# Antibody variants against protein-glutamate methylesterase

The target is protein-glutamate methylesterase from Acidithiobacillus.

Target sequence: MKNHMRLIRSGAQFAVQVFGGPLVKHHRPSVDVLFRSVAQVAGRNAWGVIMTGMGDDGAQGLLEMHQAGARTIAQNESSCVVFGMPKEAIKLGGVDEVVALTHIASRLPRSIEEAR

Starting Fv, with heavy (H:) and light (L:) chains each numbered sequentially: VH: QVQLVQSGAEVKKPGASVKVSCKASGYTFDNGIINWVRQATGQGLEWMGWMALQADLLGYAQKFQGRVTMTRNTSISTAYMELSSLRSEDTAVYYCAREFLVIEGDEGKKKEVWGQGTTVTVSS VL: QSVLTQPPSVSAAPGQKVTISCSGSSSNIGFYVVYWYQQLPGTAPKLLIYSNDLRPSGIPDRFSGSKSGTSATLGITGLQTGDEADYYCGTTEISGTIEKVFGGGTKLTVL

All structures and outcomes here are computed predictions, not measurements.

## H:D106S and H:G108I

The first candidate makes two swaps in CDR-H3. H:D106 hydrogen-bonds to target residues N76 and S78 (target residues carry no prefix), and H:G108 pairs backbone to backbone with V98.

The candidate ranks worse than the starting design, which remains the baseline. It cannot be placed reliably on the target, so its contacts are unknown, and neither swap can be blamed alone.

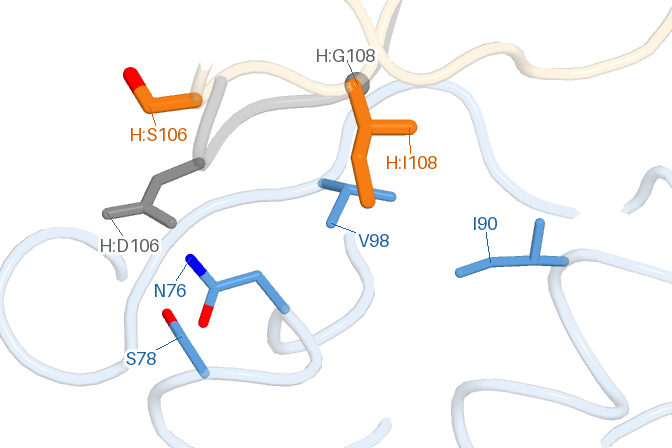
H:D106S and H:G108I overlaid on the earlier pose near N76, S78 and V98, with old side chains gray, new ones orange and target residues blue. Dashes in these pictures mark polar contacts in a single prediction; the text goes by what most predictions agree on, which may be fewer bonds.

## H:N31S and L:I98V

H:N31 in CDR-H1 rests against K91, while L:I98 in CDR-L3 touches A68.

Together the swaps rank better and form the new baseline. Both smaller residues keep their partners, and L:T92 now also reaches A68. Less bulk may let the loops settle against these helical residues, though the contribution of each swap is unresolved.

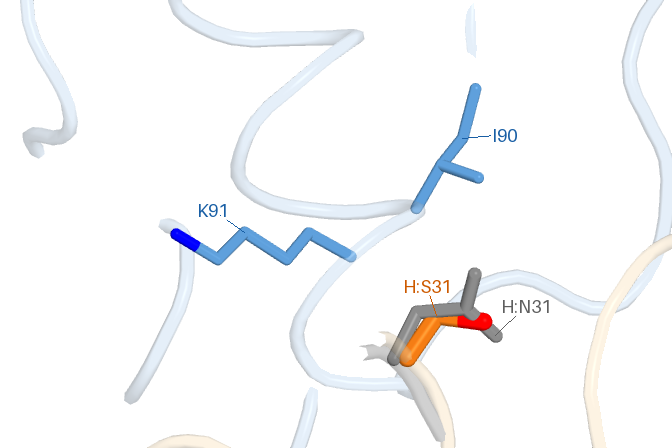
H:N31S beside target I90 and K91.

## H:D106M

Methionine replaces the CDR-H3 aspartate that hydrogen-bonds to N76 and S78.

The ranking is about the same, and the baseline keeps aspartate. The backbone hydrogen bond to N76 survives, while packing replaces the bond to S78. The carboxylate therefore seems dispensable, which casts suspicion on H:G108I in the first candidate without proving its role.

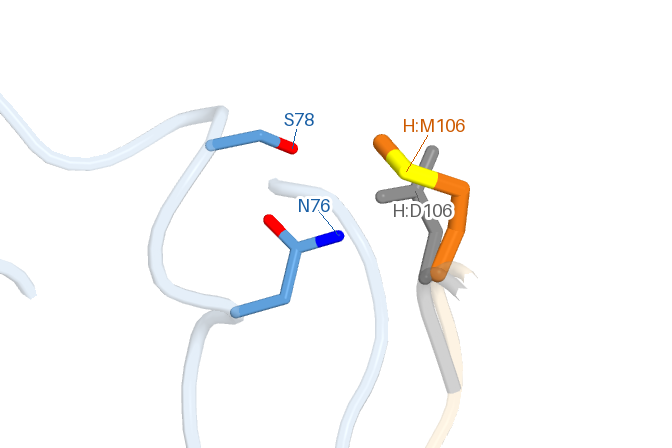
H:D106M with target N76 and S78.

## H:A52R

H:A52 in CDR-H2 only grazes L63, on a target helix.

With arginine here the candidate ranks far worse and is dropped. No dependable bound arrangement emerges. A long, charged side chain may lack room beside the helix, but there are no contacts to confirm this.

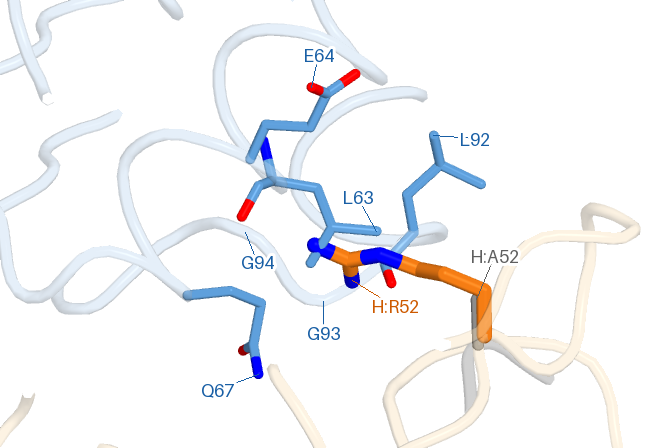
H:A52R overlaid on the earlier pose near target L63, E64, Q67 and L92.

## H:G108L

This swap puts leucine in place of the CDR-H3 glycine whose backbone bonds to V98, in a target strand.

It ranks worse, so glycine stays. Leucine touches V98, but the backbone bond is gone. H:L101 also leaves V98, and H:D106 loses its bonds to N76 and S78, although L:L54 gains contact with D96. A bulky side chain probably holds the loop away from the strand, which would also fit the candidate containing H:G108I.

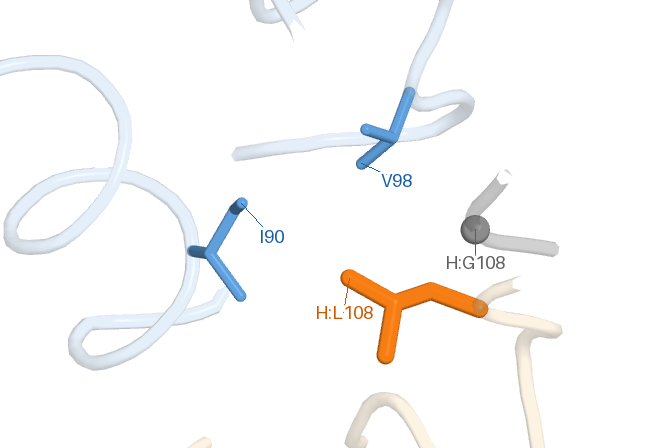
H:G108L near target I90 and V98.

## L:L54Y

L:L54 in CDR-L2 lies against the strand residue E97.

Tyrosine ranks worse and is not kept. It maintains that contact and adds a hydrogen bond to E97, while H:E107 gains a salt bridge with R107. However, L:Y32 loses G69 and L:T92 loses A68. The larger ring may shift the light chain off that patch, at a cost the new polar contacts do not repay.

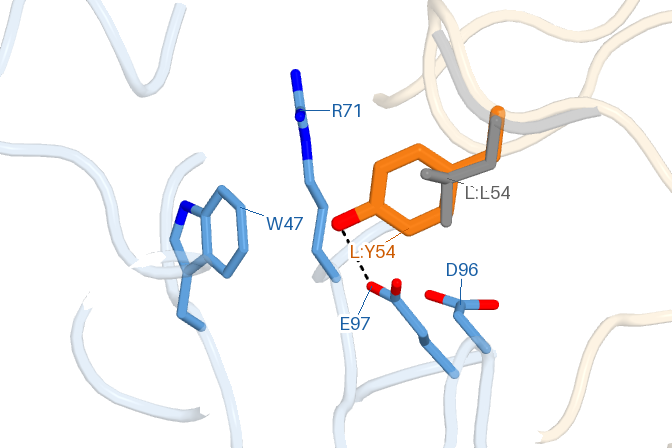
L:L54Y among target W47, R71, D96 and E97.

## L:F31Q

In CDR-L1, L:F31 leans on R44 and shares a backbone hydrogen bond with N45.

Glutamine ranks better and joins the baseline. Both interactions persist, so the contacts alone do not explain the gain. A polar amide may suit this charged, polar target loop better than an aromatic ring does.

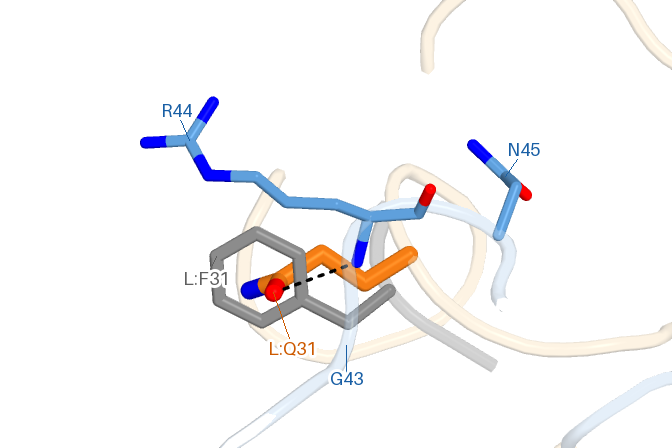
L:F31Q alongside target G43, R44 and N45.

## H:G32L

H:G32 in CDR-H1 hydrogen-bonds to K91, main chain to main chain.

The leucine candidate ranks worse, leaving the baseline unchanged. It touches G93 but gives up that bond. H:S31 and H:Q54 also lose K91, and H:E99 loses its hydrogen bond to target H66. Glycine likely permits a close approach that a large side chain obstructs.

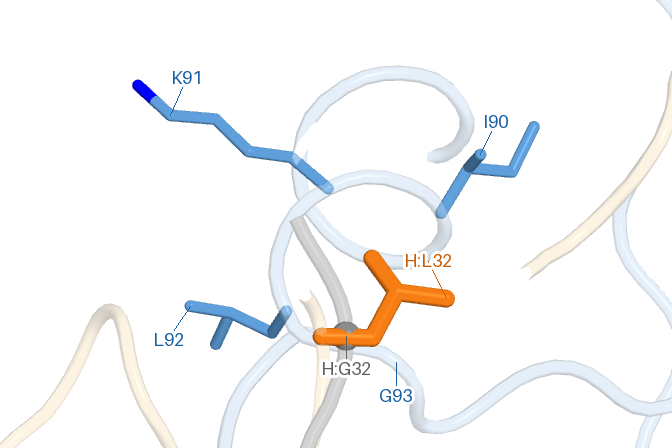
H:G32L facing target I90, K91, L92 and G93.

## H:D30Y

H:D30, also in CDR-H1, makes only glancing contact with K91.

Tyrosine ranks about level with the baseline and is not adopted. It is just as marginal against K91. Elsewhere, L:S51 gains hydrogen bonding to R71, while H:Q54 loses K91. The position appears too peripheral for this change of size and charge to matter much.

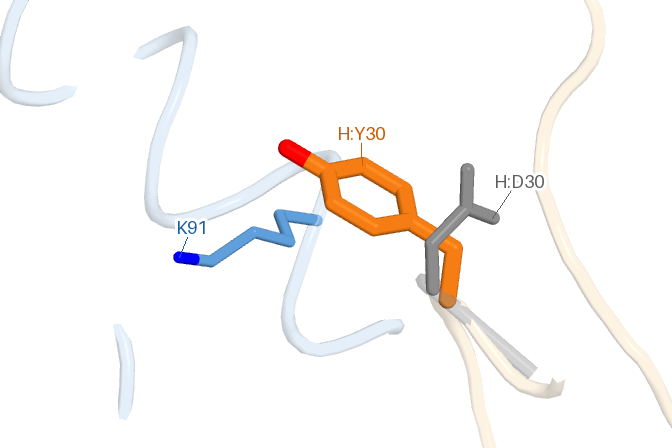
H:D30Y near target K91.

## H:L101I

H:L101 in CDR-H3 sits on a hydrophobic patch formed by I90, V95 and V98.

This swap ranks better and is carried forward. Isoleucine keeps I90 and V95 but no longer touches V98, and H:D106 adds a hydrogen bond to N76. Branching closer to the backbone may fit the patch and position the loop more favorably, while preserving nonpolar character.

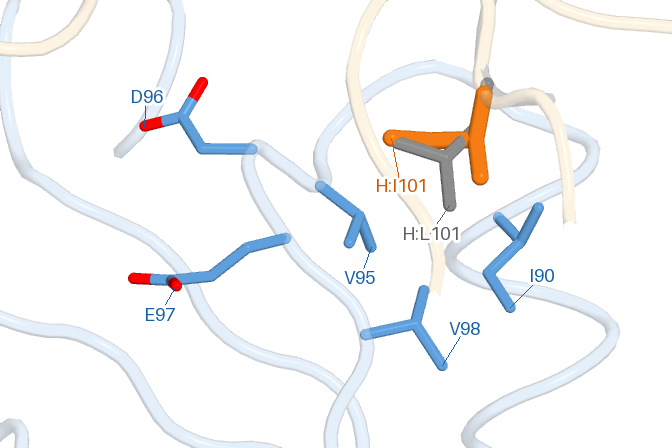
H:L101I with target I90, V95 and V98.

## L:V33H

L:V33 in CDR-L1 forms a backbone hydrogen bond with G69 and nestles against G69 and R71.

Histidine ranks worse, and valine remains. Contact with R71 survives, but G69 is lost, as are the backbone bonds from L:G30 and L:Q31 to N45 and the bond from H:E99 to target H66. New contacts with R44 and L63 apparently do not compensate. The larger ring probably pushes CDR-L1 out of its backbone pairing.

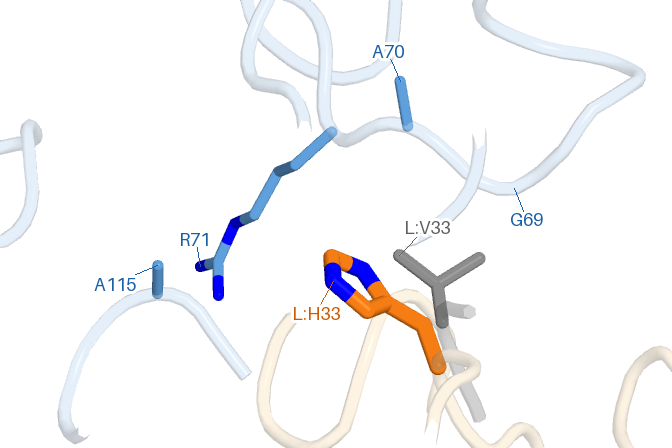
L:V33H beside target G69, A70 and R71.

## H:I33L

H:I33 in CDR-H1 lightly brushes L63, Q67, L92 and G93.

The ranking hardly moves, so the baseline retains isoleucine. Leucine makes fuller contact with G93, while L:S51 loses a hydrogen bond to D96. This loosely packed site seems to accept either isomer.

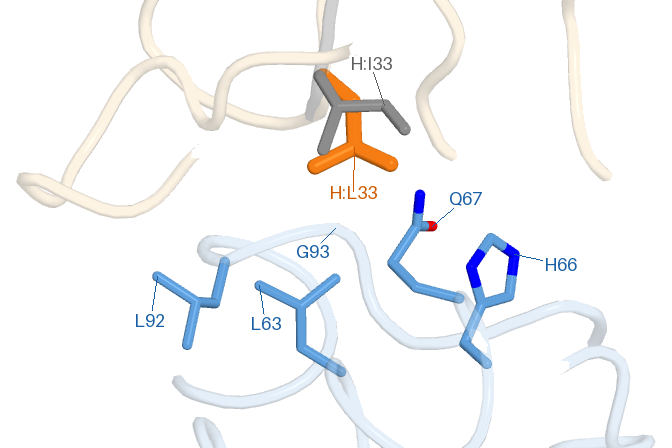
H:I33L among target L63, Q67, L92 and G93.

## H:G32F

Phenylalanine now replaces the CDR-H1 glycine that bonds to the backbone of K91.

The candidate ranks far worse and is set aside. Its position on the target is too uncertain to assign contacts. Together with the leucine result, this suggests there is little room for bulk here.

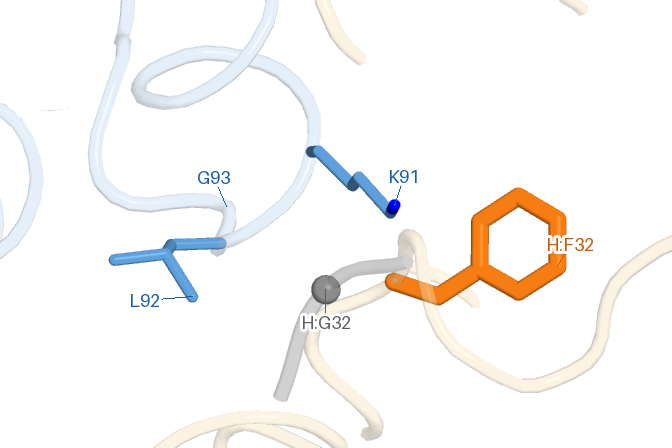
H:G32F near target K91, L92 and G93.

## H:I101R

H:I101 supplies the nonpolar contact between CDR-H3 and target I90 and V95.

Arginine ranks far worse, so isoleucine stays. The new residue touches I90 and V98 and hydrogen-bonds to the backbones of V95 and D96. Despite added packing elsewhere, the H:G108 bond to V98, the H:K110 salt bridge with D96 and the H:Q54 contact with K91 disappear. Fitting a long, charged group into a hydrophobic patch probably disrupts its neighbors.

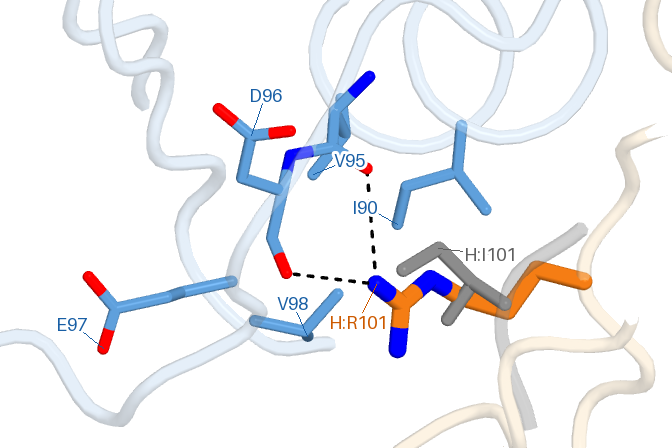
H:I101R with target I90, V95, D96 and V98.

## H:G108L with H:I101 and L:Q31

Leucine is tried again at H:G108, which still bonds to the V98 backbone in the current baseline.

This time it ranks far worse, and glycine is retained. Leucine lies against E97 and V98 without the backbone bond. H:D106 loses its bonding to N76, and H:K110 its salt bridge with D96. New heavy-chain contacts with Q60, L63 and E64 suggest that the binder shifts when CDR-H3 cannot lie close to the strand.

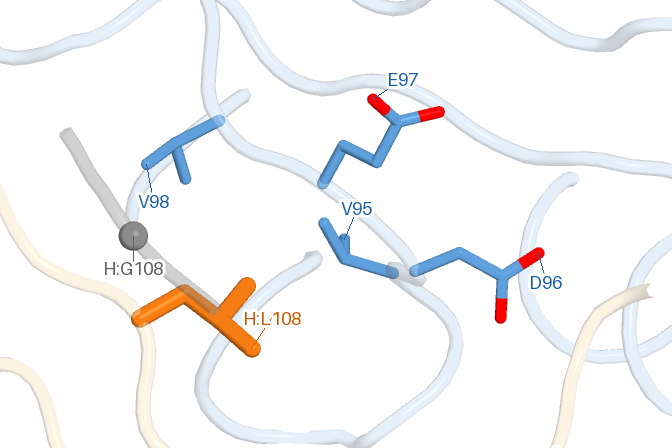
H:G108L alongside target V95, D96, E97 and V98.

## L:G30A

L:G30 in CDR-L1 makes a backbone hydrogen bond to N45.

Alanine ranks essentially the same, and the baseline stands. The bond is preserved, so this glycine site appears to have room for a methyl group.

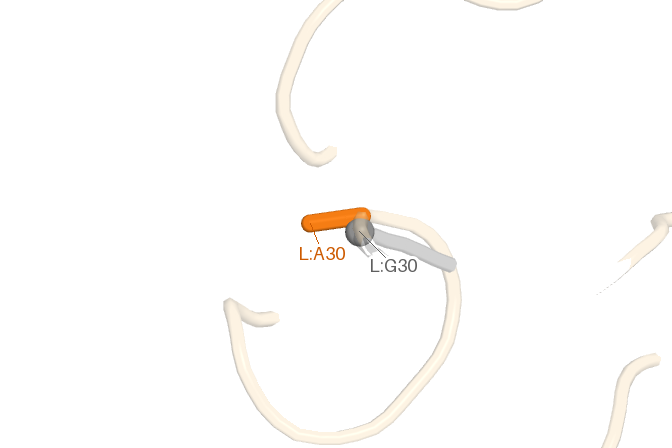
L:G30A, with no target residue close enough to be drawn.

## The resulting design

The best design carries H:N31S, L:I98V, L:F31Q and H:L101I. It ranks far better than the start, and its interface is predicted with moderate confidence.

Final sequence: VH: QVQLVQSGAEVKKPGASVKVSCKASGYTFDSGIINWVRQATGQGLEWMGWMALQADLLGYAQKFQGRVTMTRNTSISTAYMELSSLRSEDTAVYYCAREFIVIEGDEGKKKEVWGQGTTVTVSS VL: QSVLTQPPSVSAAPGQKVTISCSGSSSNIGQYVVYWYQQLPGTAPKLLIYSNDLRPSGIPDRFSGSKSGTSATLGITGLQTGDEADYYCGTTEISGTVEKVFGGGTKLTVL

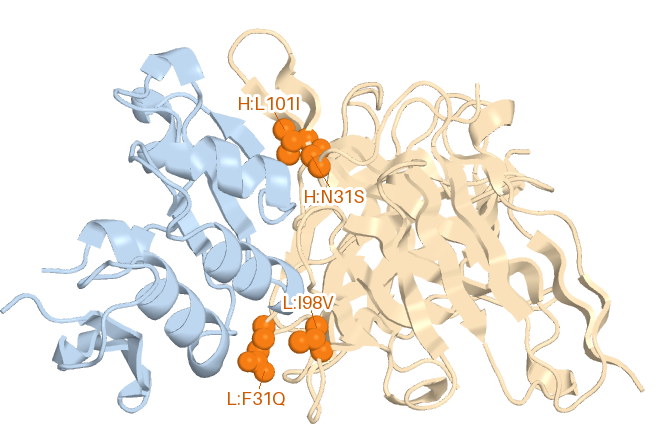
The final complex, with the target pale blue, the binder pale orange and side chains that differ from the start as orange spheres.

## What this target wants from a binder

The predictions favor close backbone pairing: H:G32 with K91, H:G108 with V98, L:Q31 with N45 and L:V33 with G69. Glycine is preferred at both heavy-chain sites, polar glutamine over phenylalanine at L:31, and compact valine over histidine at L:33.

Nonpolar side chains supply much of the packing. H:I101 meets I90 and V95, where isoleucine is the best residue tried, while H:I103 covers V98 and H:W50 lies against L63 and Q67. Around them, H:K110 pairs with D96, L:D53 pairs with R71, and H:D106 bonds to N76 and S78, although methionine is tolerated there. The smaller H:S31 and L:V98 are favored as a pair.

The predictions disfavor bulk at H:32 and H:108, arginine at H:52 and H:101, histidine at L:33 and tyrosine at L:54. A new side-chain contact is generally a poor trade when it displaces backbone hydrogen bonds or neighboring packing.